Antibody variants against a Listeria VRR-NUC domain-containing protein

The target, a VRR-NUC domain-containing protein from Listeria: MKENDIENYLIREVKKRKGVCLKWVSPGNSGVPDRIVMNQKADFFIELKKPGEEPSPLQKFWIRKLTDLNKLVFVIDSKEGVDVFIRDVFSR

The starting antibody Fv, with its heavy and light chains: VH: EVQLVQSGAEVKKPGSSVKVSCKASGYTSTYDYMHWVRQAPGQGLEWIGEIDISDGDTNYNQKFKDRATLTVDKSTSTAYMELSSLRSEDTAVYYCARGGSGIPIEFIAAIWGQGTLVTVSS VL: DIQMTQSPSSVSASVGDRVTITCKASQGVSYQLAWYQQKPGKSPKLLIYAGFIRASGVPSRFSDSGSGTDFTLTISSLQPEDFATYFCQQYDSSTLTFGGGTKVEIK

This is the structural model for those sequences.
Amino acid sequence: MKENDIENYLIREVKKRKGVCLKWVSPGNSGVPDRIVMNQKADFFIELKKPGEEPSPLQKFWIRKLTDLNKLVFVIDSKEGVDVFIRDVFSR
Amino acid sequence: EVQLVQSGAEVKKPGSSVKVSCKASGYTSTYDYMHWVRQAPGQGLEWIGEIDISDGDTNYNQKFKDRATLTVDKSTSTAYMELSSLRSEDTAVYYCARGGSGIPIEFIAAIWGQGTLVTVSS
Amino acid sequence: DIQMTQSPSSVSASVGDRVTITCKASQGVSYQLAWYQQKPGKSPKLLIYAGFIRASGVPSRFSDSGSGTDFTLTISSLQPEDFATYFCQQYDSSTLTFGGGTKVEIK
């Protein structure tokens, strides 16, 4: 499964639950997480990878930095990972 | 589906070392931390430390920093915890644990190993 | 390090009771709190994390609340399978500490 397939699945599942899933682009700050998901409860930072792929050193830097700032950061590499995230975060 | 399977129980003499293994089986996420936690008989949980599965970077509880060593072997999907200079108060069940797919990075544990009893006695 | 003080150490309750367990941190903890259930001879099981997210498969009778230093886990209607020991855990600032545990026993 390719990264774009997982990303498109995440976008669709968030939209179904009336959340937002925005691409995060920070000029001058390479390696920030790919997406910010938002609902009424919180903001969620999502790094997307294809199965078996690890974050780069810059991506790990931002994951650690954001976590140290008490942000919720996820690395998701499968549709199953998206399903767990959606079920937990958008619980009915 | 995802399981963490730990090595068997061990009986050790004071002053010796123990090395507990934790093998991931089934599907696992590509990036996570492995945590090690112990529980003395009838007691609560005590965090020993964590290791970044991807690069081996470690962070230890200061109490264990001089005696604990965490390593990973990515080729076998196995993490290890070694504790040296054992004492009777180190008698405990030792757990490995990790966050799992769809859980925030650096959260301690959606997935736990079955535990490894280490008994330290003369 | 942040100390986690958990109370009570035990509680006797009947099926159907509302049970509340408290956890107090020695300093402020944002969303970096989790709750675990442990049955005798078993590994801990994650119940709630990030201060409000119920883990997959955890019944809705489990909820938590609180902020800053004071947190509670509530079981709204105790079931037979809920008799266990419960632990809170913080993971703020990449150090992790657990509360001492609360044993929920049959009355």

At the starting site, heavy CDR-H1 and CDR-H2 face a charged patch of the target that includes Glu54, Lys60 and Arg64. CDR-H3 lies against the target strand around Val73 and Phe74, while the light chain reaches target Asn70, Leu72 and Asp88. Residues are numbered sequentially along each chain, without an antibody numbering scheme.

All structures and binding outcomes here come from computation, and none is measured. Each variant is made from the best design so far, called the incumbent, and compared with it.

1. Which direction does predicted binding move with heavy Phe107→Tyr? Nowhere; it stays about flat. This CDR-H3 ring trades a glancing contact with target Leu72 for packing against target Thr67. Elsewhere, heavy Tyr33 loses its hydrogen bond to target Arg64, and heavy Glu106 no longer sits near the like charge of target Asp68. The gains and losses may cancel, and the starting design remains the incumbent.

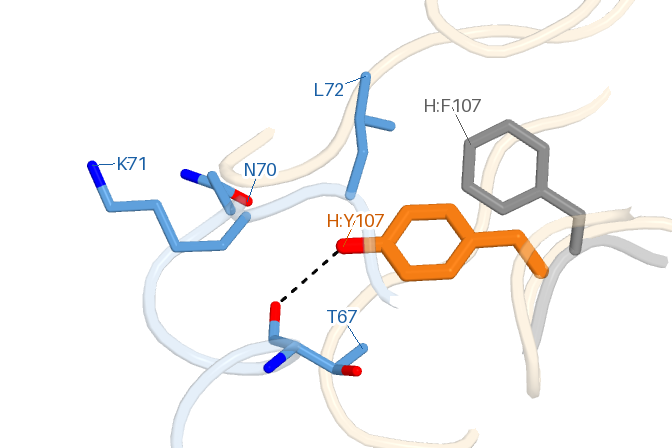
Heavy Phe107→Tyr, with the old side chain in gray, the new one in orange, and target Thr67, Asn70, Lys71 and Leu72 in blue. Only one of the repeated predictions is pictured each time, with dashes for its possible hydrogen bonds; the text follows the consensus of the predictions, so the two can differ.

2. Would a light Tyr31→Trp variant lose grip on the target? No, its modelled grip stays about the same. The larger CDR-L1 ring rests against target Asn70, which tyrosine only brushes, while the backbone of heavy Thr30 loses a hydrogen bond to target Asp77. More aromatic surface beside a polar residue seems to offer little, and the mutation is not kept.

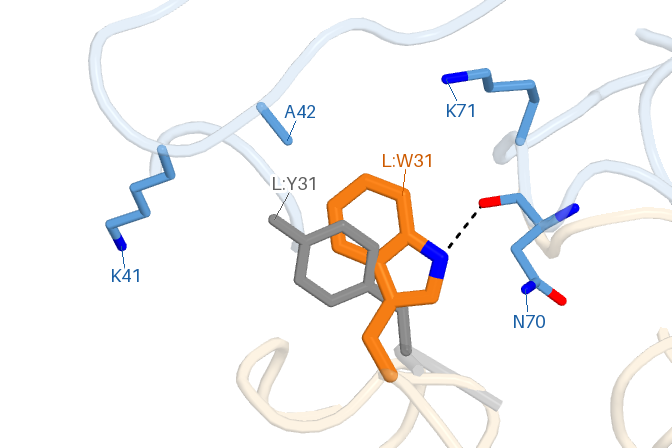
Light Tyr31→Trp beside target Lys41, Ala42, Asn70 and Lys71.

3. Where does a variant with heavy Gly102→Tyr, light Ser30→Lys and light Gln32→Arg stand in predicted binding? Behind the incumbent, which stays. Heavy Gly102 in CDR-H3 originally skims target Phe74, Gly81, Val84 and Phe85. In CDR-L1, Ser30 hydrogen-bonds to target Asn70, and Gln32 to the backbone of target Thr67. The variant cannot be placed reliably on the target, so its contacts are unknown. Crowding by the larger side chains is plausible, but no single mutation can be blamed.

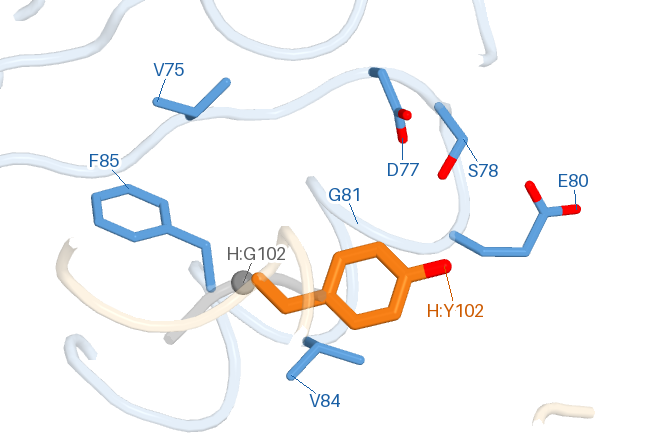
Heavy Gly102→Tyr, with target residues including Asp77, Gly81, Val84 and Phe85.

4. Is the combination of heavy Pro104→Thr, heavy Glu106→Pro and light Leu33→Arg predicted to improve on the incumbent? Yes, by a large margin, and all three mutations carry forward. In CDR-H3, Pro104 lies against target Phe74, whereas Thr104 pairs its backbone with that of target Val75. Unlike proline, threonine has a backbone NH to offer a strand. Heavy Pro106 meets target Ile63, giving up the glutamate's salt bridge to target Arg64 but also its closeness to the target's acidic Asp68. Heavy Ile105 loses its backbone bond to target Val73, suggesting that the loop resettles along the strand, and heavy Ser29 and Ser54 gain hydrogen bonds to target Asp77 and Glu54, respectively. Light position 33, in CDR-L1, has no lasting target contact in either form. The share owed to each mutation is unknown.

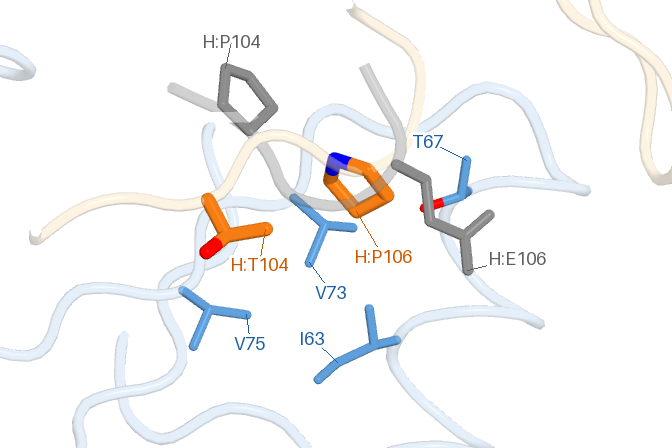
Heavy Pro104→Thr and Glu106→Pro near target Ile63, Thr67, Val73 and Val75, with the old binder laid onto the new pose.

5. Does heavy Ile103→Ser improve recognition of the target? No, predicted recognition worsens sharply. In the incumbent, this CDR-H3 isoleucine nestles among target Phe74, Ile76, Gly81, Val84 and Phe85. Serine reaches only Gly81 and Val84 of that group. A small polar side chain probably leaves this hydrophobic patch poorly filled, and isoleucine stays.

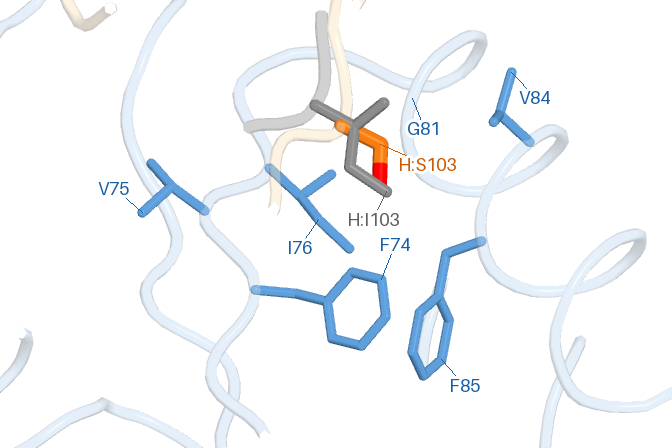
Heavy Ile103→Ser among target Phe74, Ile76, Gly81, Val84 and Phe85.

6. Is light Ser93→Phe likely to make the binder stickier? No, computed binding is essentially unchanged. Serine in CDR-L3 grazes target Arg64 and Asp68, and phenylalanine leans on that aspartate. Light Ser94 gains a hydrogen bond to target Arg64, but some packing disappears, including that of heavy Tyr31 on target Ile63. A nonpolar ring may gain little beside a carboxylate, and the variant is set aside.

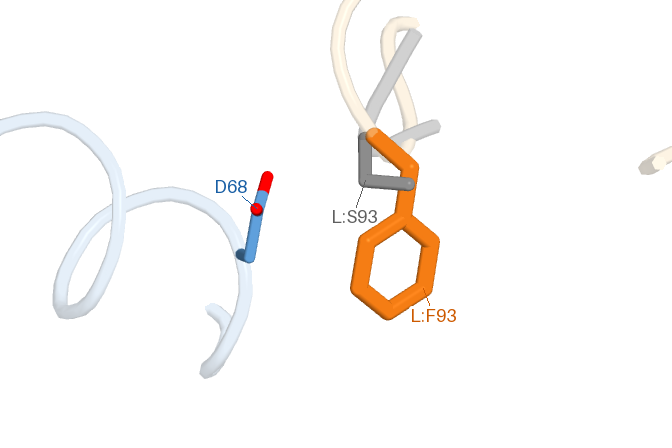
Light Ser93→Phe next to target Asp68.

7. Which way does predicted binding move with heavy Ser54→Asn, heavy Pro106→Thr and light Phe52→Glu? Steeply downward. In CDR-H2, Asn54 keeps serine's hydrogen bond to target Glu54 but loses the one to target Lys60. Heavy Thr106 only brushes target Ile63, where proline sits snugly. In CDR-L2, Glu52 gives up the ring's packing against target Lys41, Ala42, Phe44 and Leu72 and finds no stable partner. Any of these changes could contribute, and none is kept.

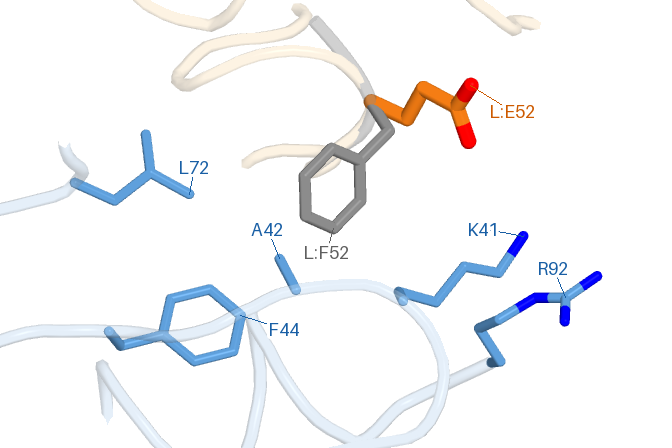
Light Phe52→Glu with target Lys41, Ala42, Phe44, Leu72 and Arg92.

8. Would a variant with heavy Tyr31→Asn, Ser54→Thr and Thr104→Val lose grip? Yes, its grip is expected to loosen greatly. In the incumbent, heavy Tyr31 of CDR-H1 covers target Pro55, Lys60, Ile63 and Val75. Heavy Ser54 bonds to target Glu54 and Lys60, and heavy Thr104 to the backbone of target Val75. The variant has no dependable modelled placement, so loss of the broad tyrosine ring is only one possible cause. The incumbent stands.

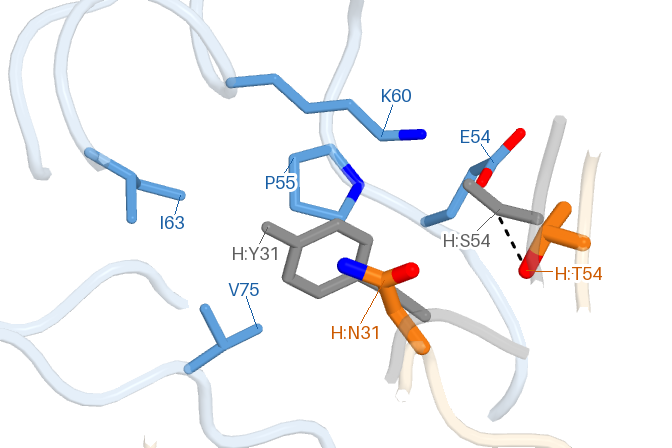
Heavy Tyr31→Asn and Ser54→Thr near target Glu54, Pro55, Lys60, Ile63 and Val75.

9. Where does heavy Ser54→Tyr stand in modelled binding? Far behind the incumbent, so serine stays. Its small hydroxyl hydrogen-bonds to both Glu54 and Lys60 of the target, whereas tyrosine makes only faint contact with that glutamate. Heavy Ser29 also loses its bond to target Asp77. Tyrosine has a hydroxyl too, but probably holds it too far from the backbone to serve the same partners.

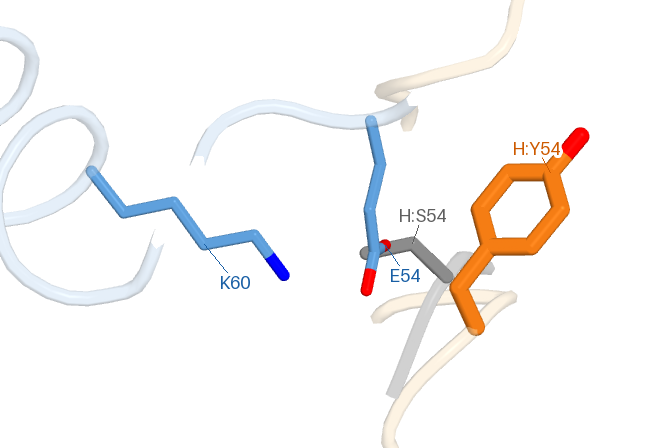
Heavy Ser54→Tyr beside target Glu54 and Lys60.

10. Are heavy Ile105→Trp, heavy Phe107→Tyr and light Arg54→Glu together predicted to be an improvement? No, they are a long step backward, and none carries forward. Heavy Trp105 contacts target Phe74, as isoleucine does. Heavy Tyr107 keeps the contact with target Thr67 and adds packing and a hydrogen bond at target Arg64, while light Glu54 in CDR-L2 gains a salt bridge to target Arg92. However, heavy Tyr33 loses its bond to target Arg64, and some packing on target Ile63 and Asn70 disappears. These contacts do not readily explain so large a drop.

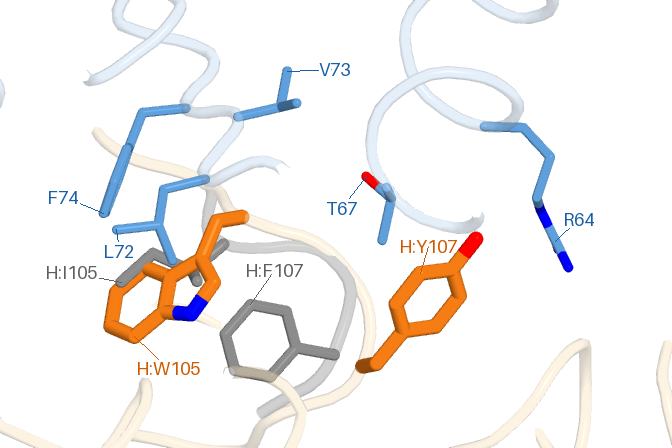
Heavy Phe107→Tyr and Ile105→Trp with target Arg64, Thr67, Leu72, Val73 and Phe74.

11. Does heavy Gly100→Arg confer better recognition? Yes, computed recognition improves, and this variant becomes the incumbent. Glycine at this CDR-H3 position has no consistent target contact. Arginine lies along target Val84 and forms a salt bridge with target Asp88, so its long stem and charged tip seem well matched to this helix. That apparently outweighs several losses, including the hydrogen bond from heavy Tyr27 to target Asp77.

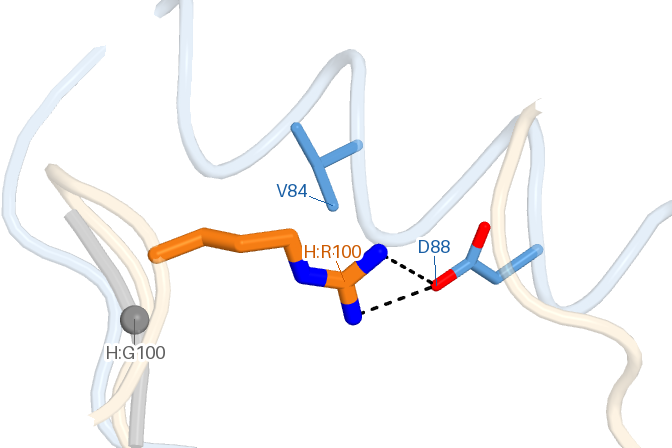
Heavy Gly100→Arg with target Val84 and Asp88.

12. Is heavy Ser29→Arg likely to make the binder stickier? No, it is predicted to be less sticky, and serine stays. In this comparison, both serine and arginine at this CDR-H1 position only graze target Asp77, and no salt bridge forms despite the opposite charges. The contacts leave the decline unexplained.

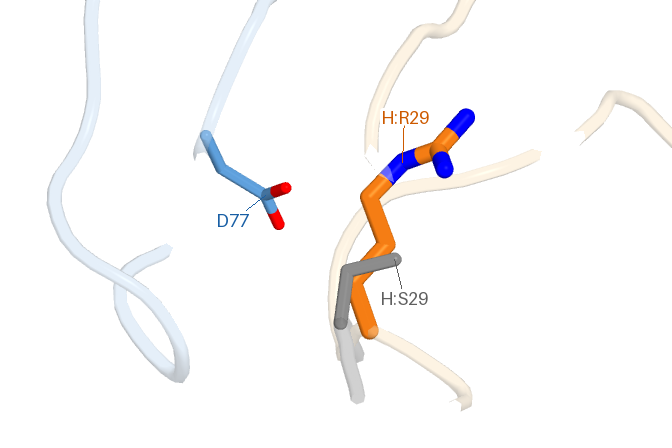
Heavy Ser29→Arg near target Asp77.

13. In which direction does heavy Ser54→Gln move predicted binding? Far downward. Glutamine still rests against target Glu54 but loses serine's hydrogen bonds to it and to target Lys60. Light Tyr91 also loses its packing on target Thr67, and light Ser94 its bond to target Arg64. Polarity alone appears insufficient here, perhaps because glutamine is too long. The mutation is dropped.

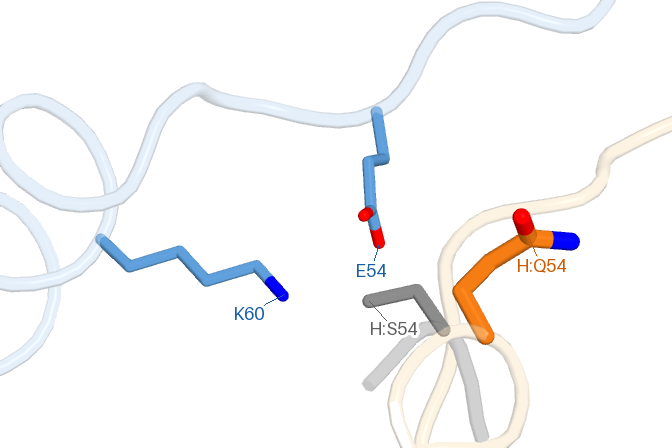
Heavy Ser54→Gln alongside target Glu54 and Lys60.

14. Would heavy Phe107→Tyr, made on the present incumbent, cost it any grip? No, the modelled grip tightens, and this variant takes over. The ring keeps its place against target Thr67 and now also lies on target Arg64, with new hydrogen bonds to target Arg64 and Asp68. A hydroxyl can both accept and donate, which suits that pair. The same mutation is neutral in variant 1, so its value probably depends on the intervening changes to CDR-H3. In variant 10, it lacks the Asp68 bond, and its companions may mask any benefit.

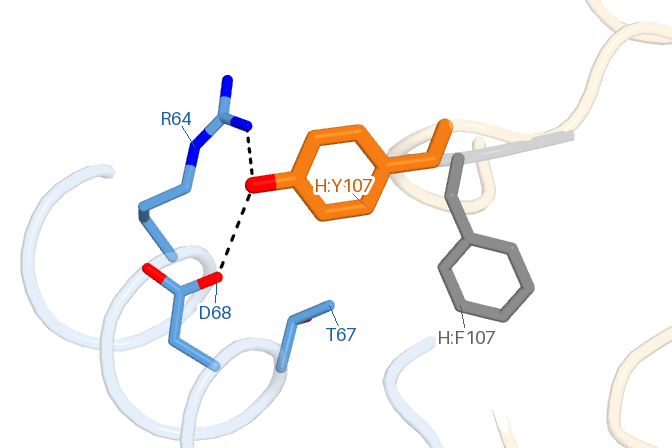
Heavy Phe107→Tyr with target Arg64, Thr67 and Asp68.

15. Where do heavy Glu50→Trp, Thr104→Lys and Ile105→Val together leave predicted binding? Far behind that of the incumbent, which is retained. In CDR-H2, Glu50 forms a salt bridge with target Arg64, which tryptophan hardly reaches. Heavy Lys104 preserves the backbone bond to target Val75, and heavy Val105 still meets target Phe74. Heavy Arg100 and Tyr107 lose packing on target Val84 and Arg64, respectively. The missing salt bridge is a reasonable suspect, though no variant isolates it.

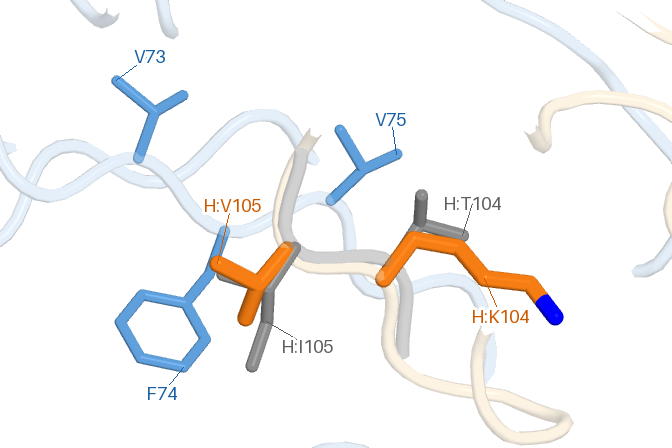
Heavy Thr104→Lys and Ile105→Val along target Val73, Phe74 and Val75.

16. Is light Phe52→Ile predicted to improve on the incumbent? No, the two are roughly equal, and phenylalanine stays. Isoleucine keeps the contact with target Lys41 but gives up target Ala42, Phe44 and Leu72. The ring's wider packing therefore seems dispensable, which cautions against blaming its loss for the result of variant 7.

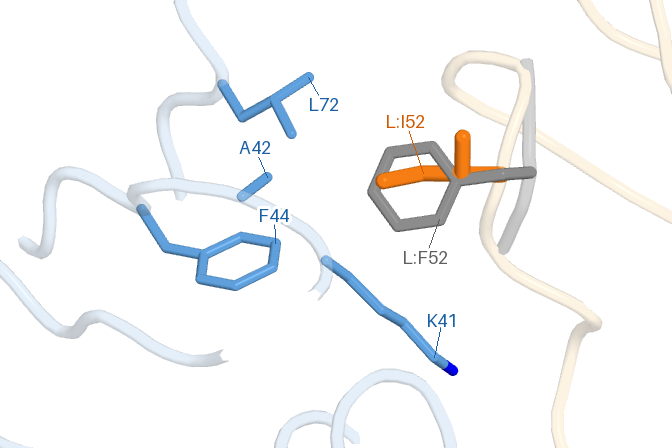
Light Phe52→Ile beside target Lys41, Ala42, Phe44 and Leu72.

17. Does heavy Ser54→Asp improve recognition of the target? No, modelled recognition becomes much worse, and the mutation is not kept. Aspartate forms a salt bridge with target Lys60, but also presses its negative charge close to target Glu54. A small neutral hydroxyl can bond to both of these oppositely charged neighbours, whereas a carboxylate probably attracts one and repels the other.

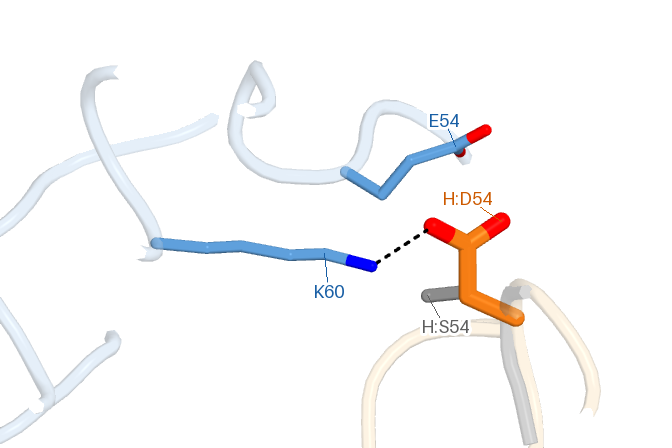
Heavy Ser54→Asp near target Glu54 and Lys60.

18. Is heavy Gly102→Lys likely to make the binder stickier? No, it is expected to be far less sticky, and glycine stays. Its backbone hydrogen bond to the backbone of target Asp77 gives way to lysine packing against target Glu80. Further along CDR-H3, Pro106 loses its packing on target Thr67, and Tyr107 its bond to target Asp68. A side chain here may displace the loop, a cost that new light-chain contacts with target Lys71 and Leu72 do not appear to offset.

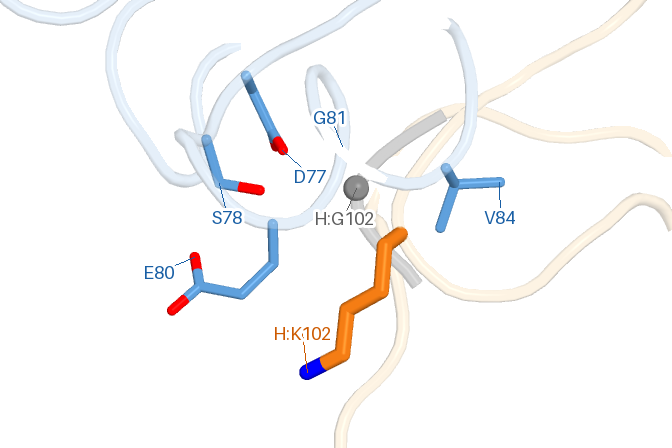
Heavy Gly102→Lys with target Asp77, Ser78, Glu80, Gly81 and Val84.

The best design overall is variant 14, which is predicted to bind far better than the start. It carries heavy Gly100→Arg, Pro104→Thr, Glu106→Pro and Phe107→Tyr, together with light Leu33→Arg.

Its sequence: VH: EVQLVQSGAEVKKPGSSVKVSCKASGYTSTYDYMHWVRQAPGQGLEWIGEIDISDGDTNYNQKFKDRATLTVDKSTSTAYMELSSLRSEDTAVYYCARGRSGITIPYIAAIWGQGTLVTVSS VL: DIQMTQSPSSVSASVGDRVTITCKASQGVSYQRAWYQQKPGKSPKLLIYAGFIRASGVPSRFSDSGSGTDFTLTISSLQPEDFATYFCQQYDSSTLTFGGGTKVEIK

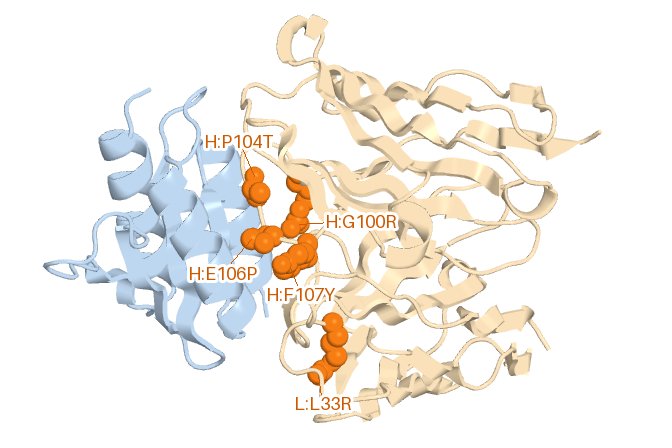
The whole final complex, with the target in pale blue, the binder in pale orange and the side chains that differ from the start as orange spheres.

Against this target, the predictions favor a CDR-H3 whose backbone, at heavy Gly102 and Thr104, pairs with target Asp77 and Val75. They favor a substantial hydrophobic side chain such as heavy Ile103 for the patch around target Phe74, Ile76 and Phe85. Heavy position 100 benefits from arginine reaching target Asp88, and heavy 107 from tyrosine bonding to target Arg64 and Asp68. Heavy Thr104, heavy Pro106 and light Arg33 are supported only as a set.

At the charged patch, the predictions favor a small neutral serine at heavy 54. The best model also keeps heavy Tyr31 for packing, heavy Asp52 and Asp55 facing target Lys60, and heavy Glu50 facing target Arg64, although none of these is tested alone. The substitutions tried singly at light 31, 52 and 93 make little predicted difference. The changes to avoid are a larger or acidic residue at heavy 54, a bulky one at heavy 102, a small polar one at heavy 103 and arginine at heavy 29.